# Side-chain swaps in a minibinder for primosomal protein N

The target is primosomal protein N from Bacteroidota, possibly just one domain of it: MKKFVDVIVPLPIANQYTYSLPQEMEEMVQIGCRVVVPFGKKKFYTAIVTNVHYAAPEGYETKDIAEVLDSSPVLLPKQYEFWQWLAEYYLCTLGDVYKAAIPSGMKLESETLVV

The starting minibinder is: GFFDISYEEAEEVVESLDENERIQFIMWYSLVKHLFSKGKNDEELFEKAKEYSSELPEKFGPAALLFALNN

Predicted structure:
């Protein structure tokens, strides 16, 4: 049974995106962990996992996550609850909130897979 | 005081964080600091941030809030 993850990407486009979870990474991934995901043709982003499930998105094939960066969660459930409240409060996306939570010197985007 | 933590206690909390906890703290601190620079007169925002800060483990939530208001 194929697993999927929903992630927050640090972009102001959508609240969450769905990716395939490779079988070799299934034991490593937890909600709140950072993962590297492909986005578009040449870009990679550091995203945060918000859900793990088995519901394939209708109408398109998902790309695999590229890498798991954390062995334990770095976004705690209460932090995520606040992010959700905040997105509603300011009428913005979770990607906007995530981007605001990142120090200005931290890089979340790459044209190559770099860890 | 207002935050149930002194500045010295907040510094000790931050210094004791492991790598994972440091990332948790940085994301919380950076967000709260950003929000207070944008909405410093928004009482609802402040009370909500305080509520969630008190529910985070190891007092780093309150420490981040204290630092955000003083920096």

All structures and changes in binding here are computer predictions, not laboratory measurements.

1. What happens when the binder takes Ser30→Gln, Asp42→Pro and Leu45→Phe together? Predicted affinity falls sharply, so the starting design remains the current lead. Gln30 adds contact with the target's Pro103, and Phe45 meets the target's Trp85 as leucine did. In a binder loop, however, Asp42 made a hydrogen bond to the target's Tyr89, which proline's side chain cannot do. That loss is a plausible cause, though the swaps are not separated.

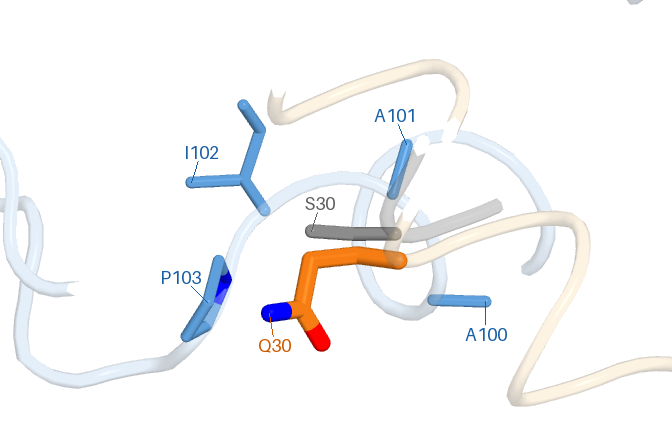
Ser30→Gln near Ala101 and Pro103, with the old side chain gray, the new one orange and target residues blue. The close-ups each come from a single predicted structure, whose polar contacts are dashed; the text counts only contacts that most of the models share.

2. What does Asp42→Phe do alone? Predicted affinity falls, and the swap is dropped. Phenylalanine finds no lasting contact with the target, and the binder's Asn41 and Glu44 hydrogen-bond to the target's Tyr89 instead. This suggests that a short polar side chain at position 42 suits the tyrosine's hydroxyl better than a bulky ring does.

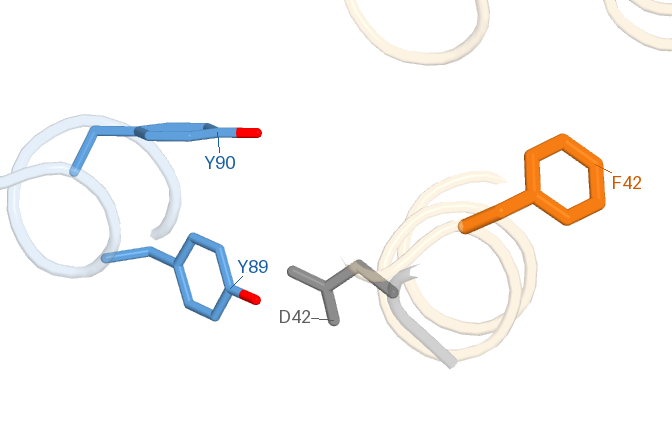
Asp42→Phe beside the target's Tyr89 and Tyr90.

3. How does Asn20→Arg, in the binder's second helix, fare? Predicted affinity holds steady, and the current lead stays. Asparagine hydrogen-bonded to the target's loop residues Ser72 and Pro73, whereas arginine simply rests against them. Those bonds appear dispensable.

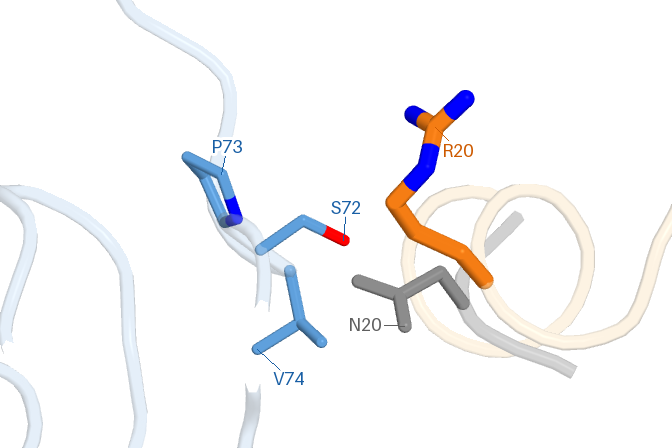
Asn20→Arg beside the target's Ser72, Pro73 and Val74.

4. What about Ile23→Val, Glu44→Arg and Leu56→Phe? The variant roughly ties the current lead in predicted affinity and is not kept. Val23 retains the target's Val74 and adds Arg34, while Phe56 trades the target's Lys78 for Leu76 and keeps Gln79. Arg44 lies against the target's Trp85 and Tyr89 just as glutamate did, hinting that this contact needs no particular charge.

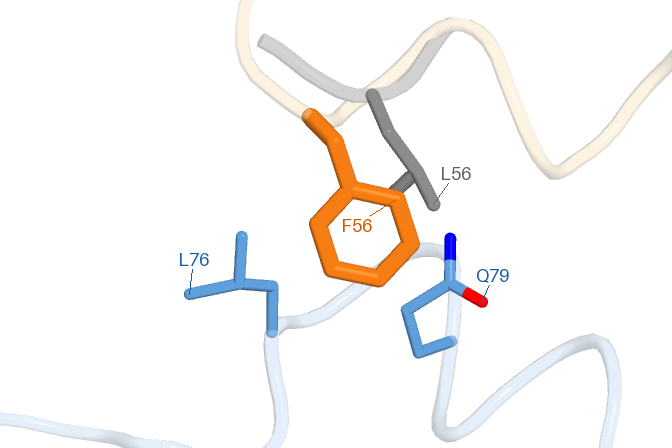
Leu56→Phe near the target's Leu76 and Gln79, with the old binder laid onto the new pose.

5. Where do Asn20→His, Leu45→Tyr and Leu56→Met take the design? Predicted affinity drops steeply, and all are discarded. The old side chains touched the target's Ser72 loop, Trp85 and the Lys78–Gln79 pair, respectively. The variant cannot be placed reliably on the target, so its contacts offer no explanation.

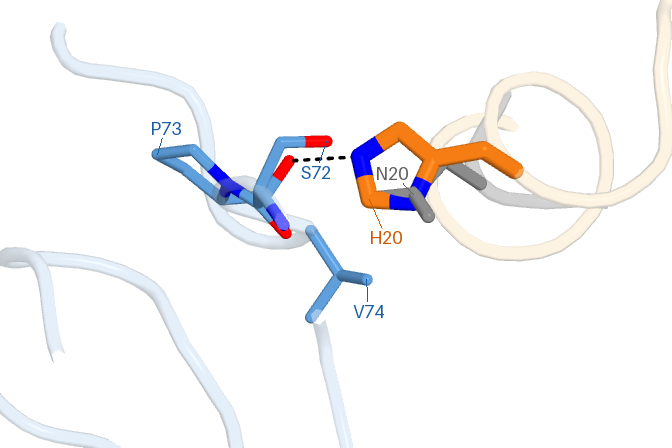
Asn20→His near the target's Ser72, Pro73 and Val74.

6. What comes of Gln24→Trp, Leu31→Ile and Phe60→Val? There is a large fall in predicted affinity, and the current lead stands. The binder's Leu31 sat in a hydrophobic pocket formed by the target's Phe82, Trp83, Leu86, Val97, Ala100 and Ala101. Isoleucine, which branches closer to the backbone, reaches only Leu86 and Ala101. Poorer filling may be to blame, but Trp24 also gives up hydrogen bonds to the target's Pro73 and Gln79 for one to Val74, and Val60 loses the target's Leu76.

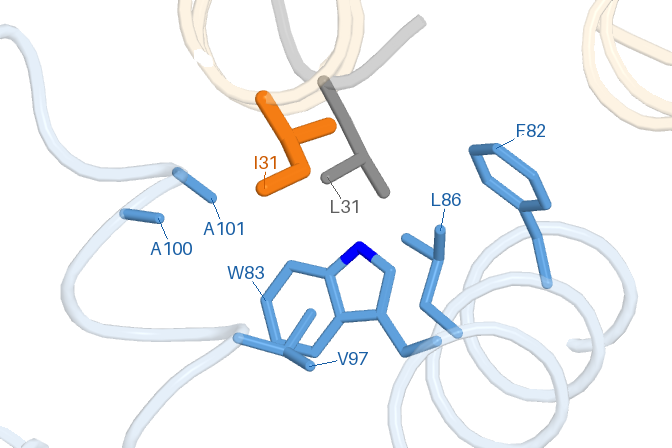
Leu31→Ile among the target's Phe82, Trp83, Leu86, Val97, Ala100 and Ala101.

7. How does the binder respond to Glu44→Asp, Glu55→His and Phe60→Leu? Predicted affinity is essentially unchanged, and nothing is carried forward. The shorter Asp44 only grazes the target's Trp85 and Tyr89. His55 stays beside the target's Lys78 without glutamate's salt bridge, and Leu60 lets go of the target's Leu76. None of these contacts seems essential.

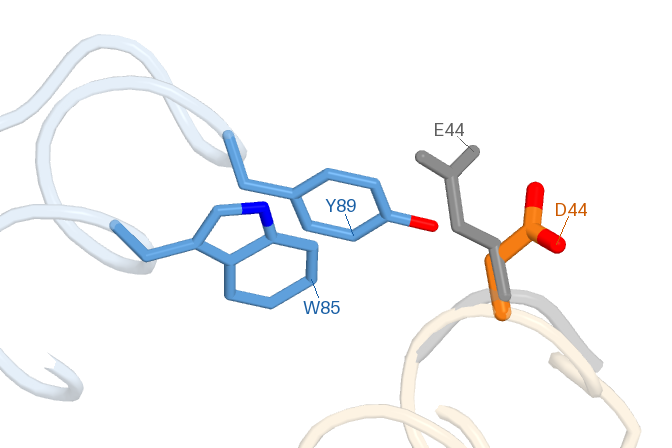
Glu44→Asp beside the target's Trp85 and Tyr89.

8. What is the effect of Asn20→Thr, Trp28→Phe and His34→Ala? Predicted affinity stays level, so the starting design still leads. Thr20 loses the hydrogen bonds to the target's Ser72 loop, and Ala34 scarcely reaches the target's Ala100, which histidine covered. Phe28 keeps the target's Phe82 and adds Gln79. The flat result could conceal offsetting effects.

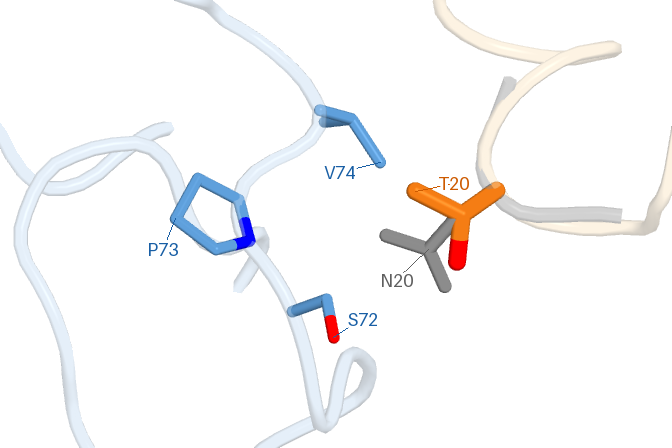
Asn20→Thr near the target's Ser72, Pro73 and Val74.

9. What does Ile23→Val do on its own? It makes little difference to predicted affinity and is set aside. Valine, one carbon smaller, still meets the target's Val74 and again picks up Arg34. A compact branched side chain seems sufficient here.

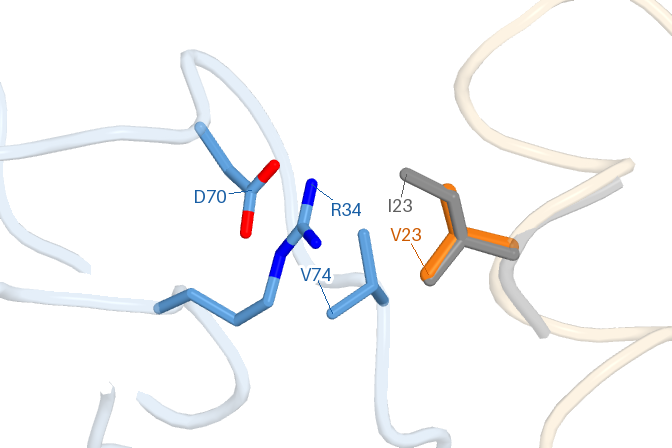
Ile23→Val near the target's Arg34, Asp70 and Val74.

10. How do Gln24→Leu, Met27→Tyr and Trp28→Ile play out? Predicted affinity plunges, and the variant is dropped. No dependable arrangement of the complex emerges, leaving the cause open. In the current lead, these second-helix residues lie against the target's Val74, Leu76, Phe82 and Trp83, among others. Leucine cannot make glutamine's side-chain hydrogen bonds, and a rigid tyrosine may not fit where flexible methionine did.

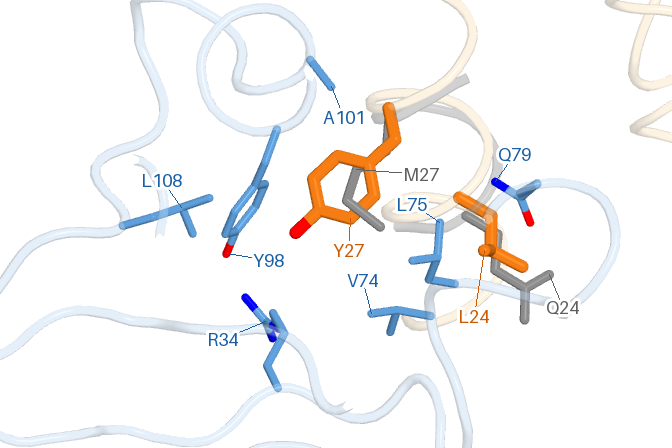
Met27→Tyr and Gln24→Leu near the target's Val74, Leu75, Gln79 and Ala101.

11. What follows from Asn20→Thr, Ile26→Glu and Glu44→Lys? Predicted affinity rises, and this variant becomes the current lead. Thr20 only brushes the target's Ser72 loop, and Glu26 has a lighter touch on the target's Pro103 than isoleucine had. Lys44 keeps the target's Trp85 and Tyr89, whose aromatic rings can suit a long, positively charged side chain. Yet arginine there brought no gain in variant 4, and the contacts do not explain the rise.

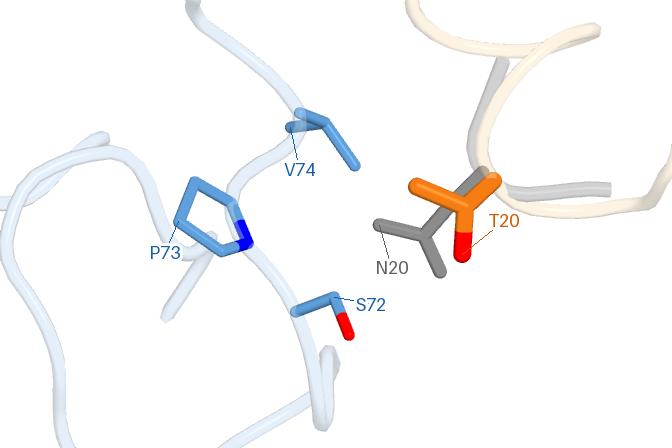
Asn20→Thr alongside the target's Ser72, Pro73 and Val74.

12. What does Trp28→Phe do alone in this background? It raises predicted affinity and joins the current lead. Tryptophan here touched the target's Gln79 and Phe82. Phenylalanine keeps only Phe82, which the binder's Val32 now reaches in place of Leu35. The smaller ring may let the helix settle more comfortably. The same swap gave no net gain in variant 8, so its benefit may depend on the rest of the sequence.

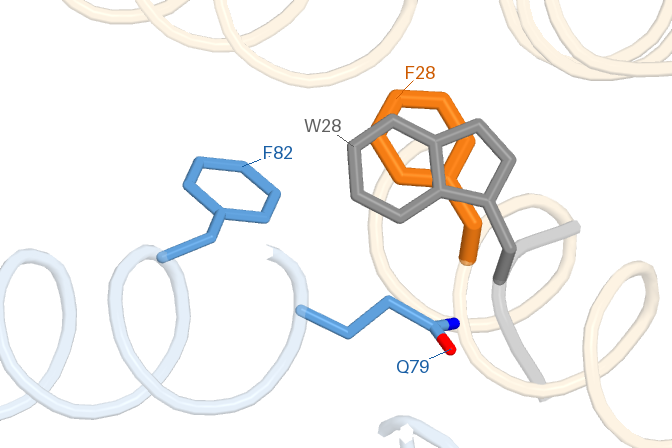
Trp28→Phe beside the target's Gln79 and Phe82.

13. What about Ile23→Thr, Met27→Leu and Glu47→Ser? Predicted affinity goes up, and all are carried into the current lead. Met27 had been touching the target's Trp83, whereas Leu27 sits against Val74 and Ala101, small hydrophobic partners that plausibly suit it. Thr23, shaped much like valine, preserves the Val74 contact. Position 47 has no stable target contact before or after. No single swap can be credited.

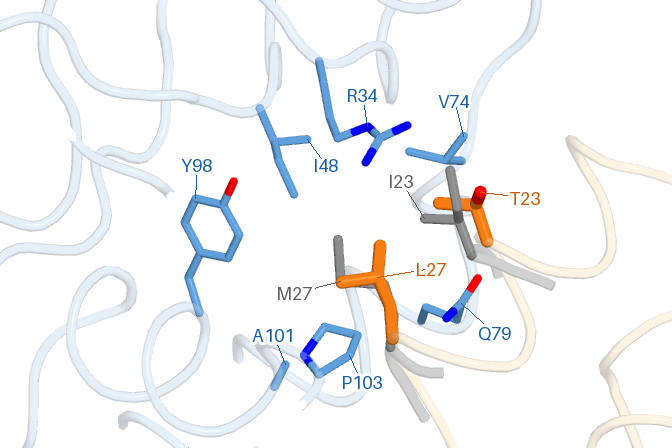
Met27→Leu and Ile23→Thr near the target's Val74, Ala101 and Pro103.

14. How do His34→Ala, Ala49→Ile and Glu55→Ser compare? Predicted affinity declines, and the current lead is retained. Ala34 again all but loses the target's Ala100, while Ile49 and Ser55 keep the target's Phe82 and Lys78, respectively. The larger Ile49 might crowd Phe82, but the contacts do not settle the cause.

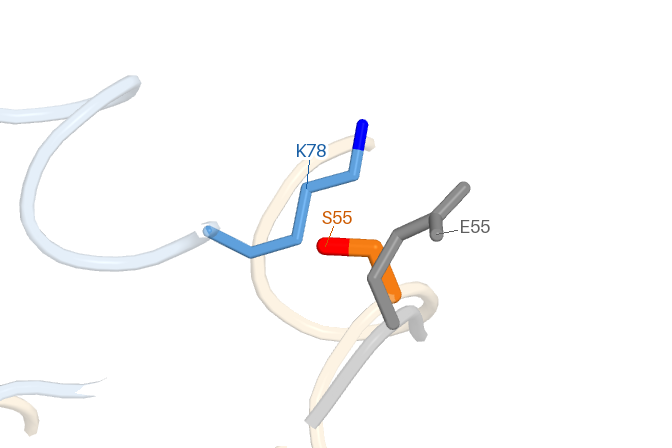
Glu55→Ser beside the target's Lys78.

15. What results from Ser37→Lys, Gly39→Asp and Pro62→Ala? Predicted affinity falls, so none is kept. These positions had no regular contact with the target, and only Asp39 gains one, a hydrogen bond to the target's Tyr90. Meanwhile, the binder's Lys44 loses the target's Tyr89, and Gln24 loses its bond to the target's Gln79. Replacing a flexible loop glycine or a rigid proline could disturb the backbone enough to outweigh the new bond.

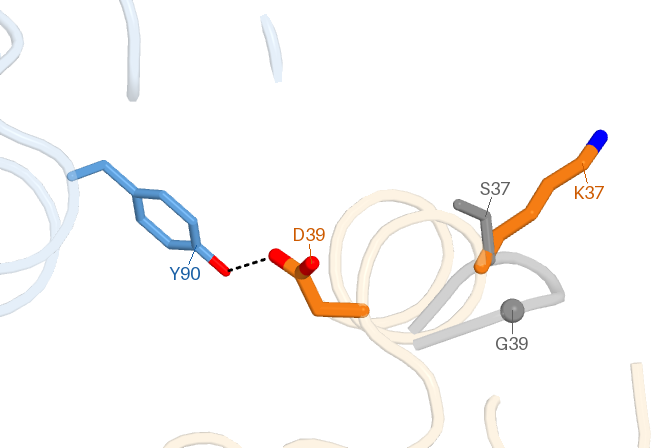
Gly39→Asp and Ser37→Lys near the target's Tyr90, with the old binder laid onto the new pose.

16. What happens with Phe28→Tyr, Ser30→Tyr and Glu55→Arg? The variant falls far below the current lead in predicted affinity and is discarded. Its position on the target is too uncertain to read contacts from. Tyr28 brings a hydroxyl to a site facing the target's Phe82, Tyr30 adds bulk near the target's Pro103, and Arg55 puts a positive charge by the target's Lys78. Any of these could contribute.

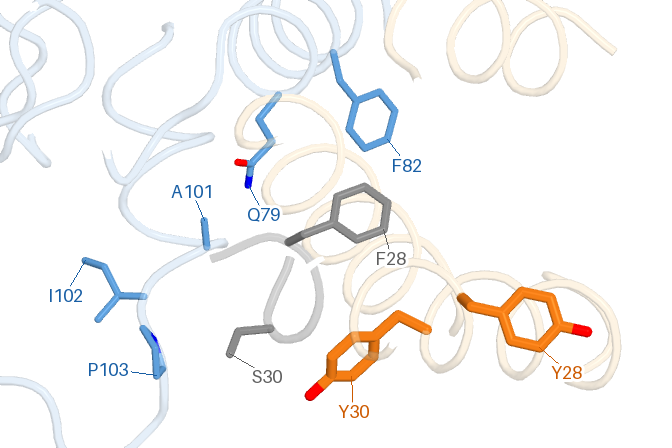
Phe28→Tyr and Ser30→Tyr near the target's Phe82, Ala101 and Pro103, with the variant laid onto the earlier design's pose.

17. And what of Thr20→Glu, Glu26→Leu and Leu27→Met? Predicted affinity goes down, leaving the current lead in place. Glu20 and Leu26 make fuller contact with the target's Ser72 and Pro103, respectively, while Met27 leaves the target's Val74 and Ala101 for Trp83 and Tyr98. That shift fits a preference for leucine at position 27, without isolating it.

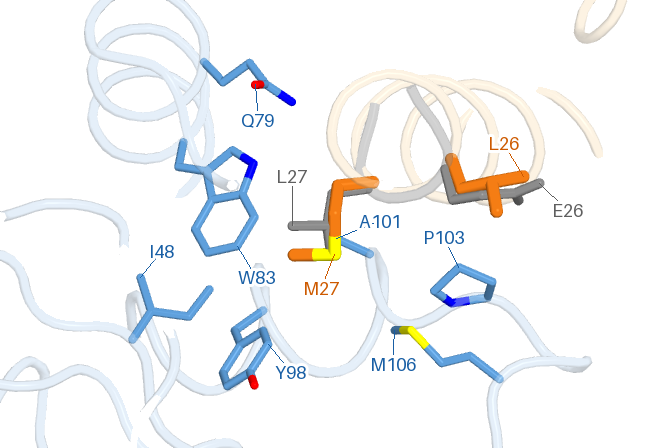
Leu27→Met and Glu26→Leu near the target's Trp83, Tyr98, Ala101 and Pro103.

The best design overall is variant 13, with a confidently modelled interface and predicted affinity far above the start. It carries Asn20→Thr, Ile23→Thr, Ile26→Glu, Met27→Leu, Trp28→Phe, Glu44→Lys and Glu47→Ser.

Its sequence is: GFFDISYEEAEEVVESLDETERTQFELFYSLVKHLFSKGKNDEKLFSKAKEYSSELPEKFGPAALLFALNN

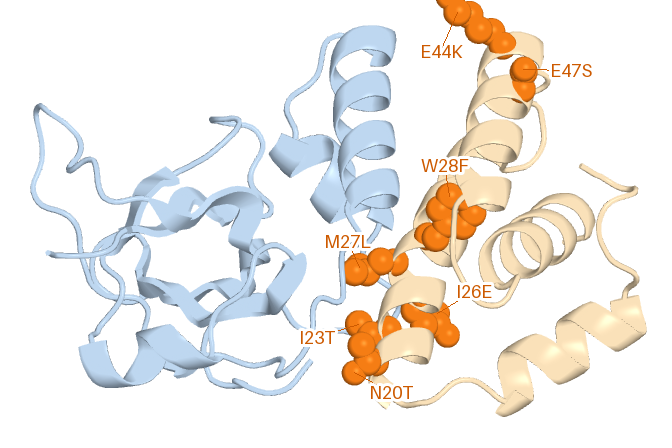
The whole final complex, with the target pale blue, the binder pale orange and side chains that differ from the start as orange spheres.

The predictions favor a binder whose second helix presents well-fitted hydrophobic side chains: Leu31 in the pocket lined by the target's Phe82, Trp83 and Leu86, Leu27 against the target's Val74 and Ala101, and Phe28 against its Phe82. Polar residues flank this core, with the binder's Gln24 hydrogen-bonding to the target's Pro73 and Gln79, and Asp42 to its Tyr89. In the third helix, Lys44 and Lys48 lie along the target's Trp85, while Ala49 and Tyr52 meet its Phe82. Binder positions 20, 23 and 44 accept several side chains.

The clearest thing to avoid is a bulky ring in place of Asp42. Replacing Gln24 or Leu31, or enlarging Ser30 or Leu45, also accompanied large predicted losses, though always alongside other swaps. Extra contacts alone do not ensure a gain in predicted affinity, and side-chain fit around the hydrophobic core appears to matter more.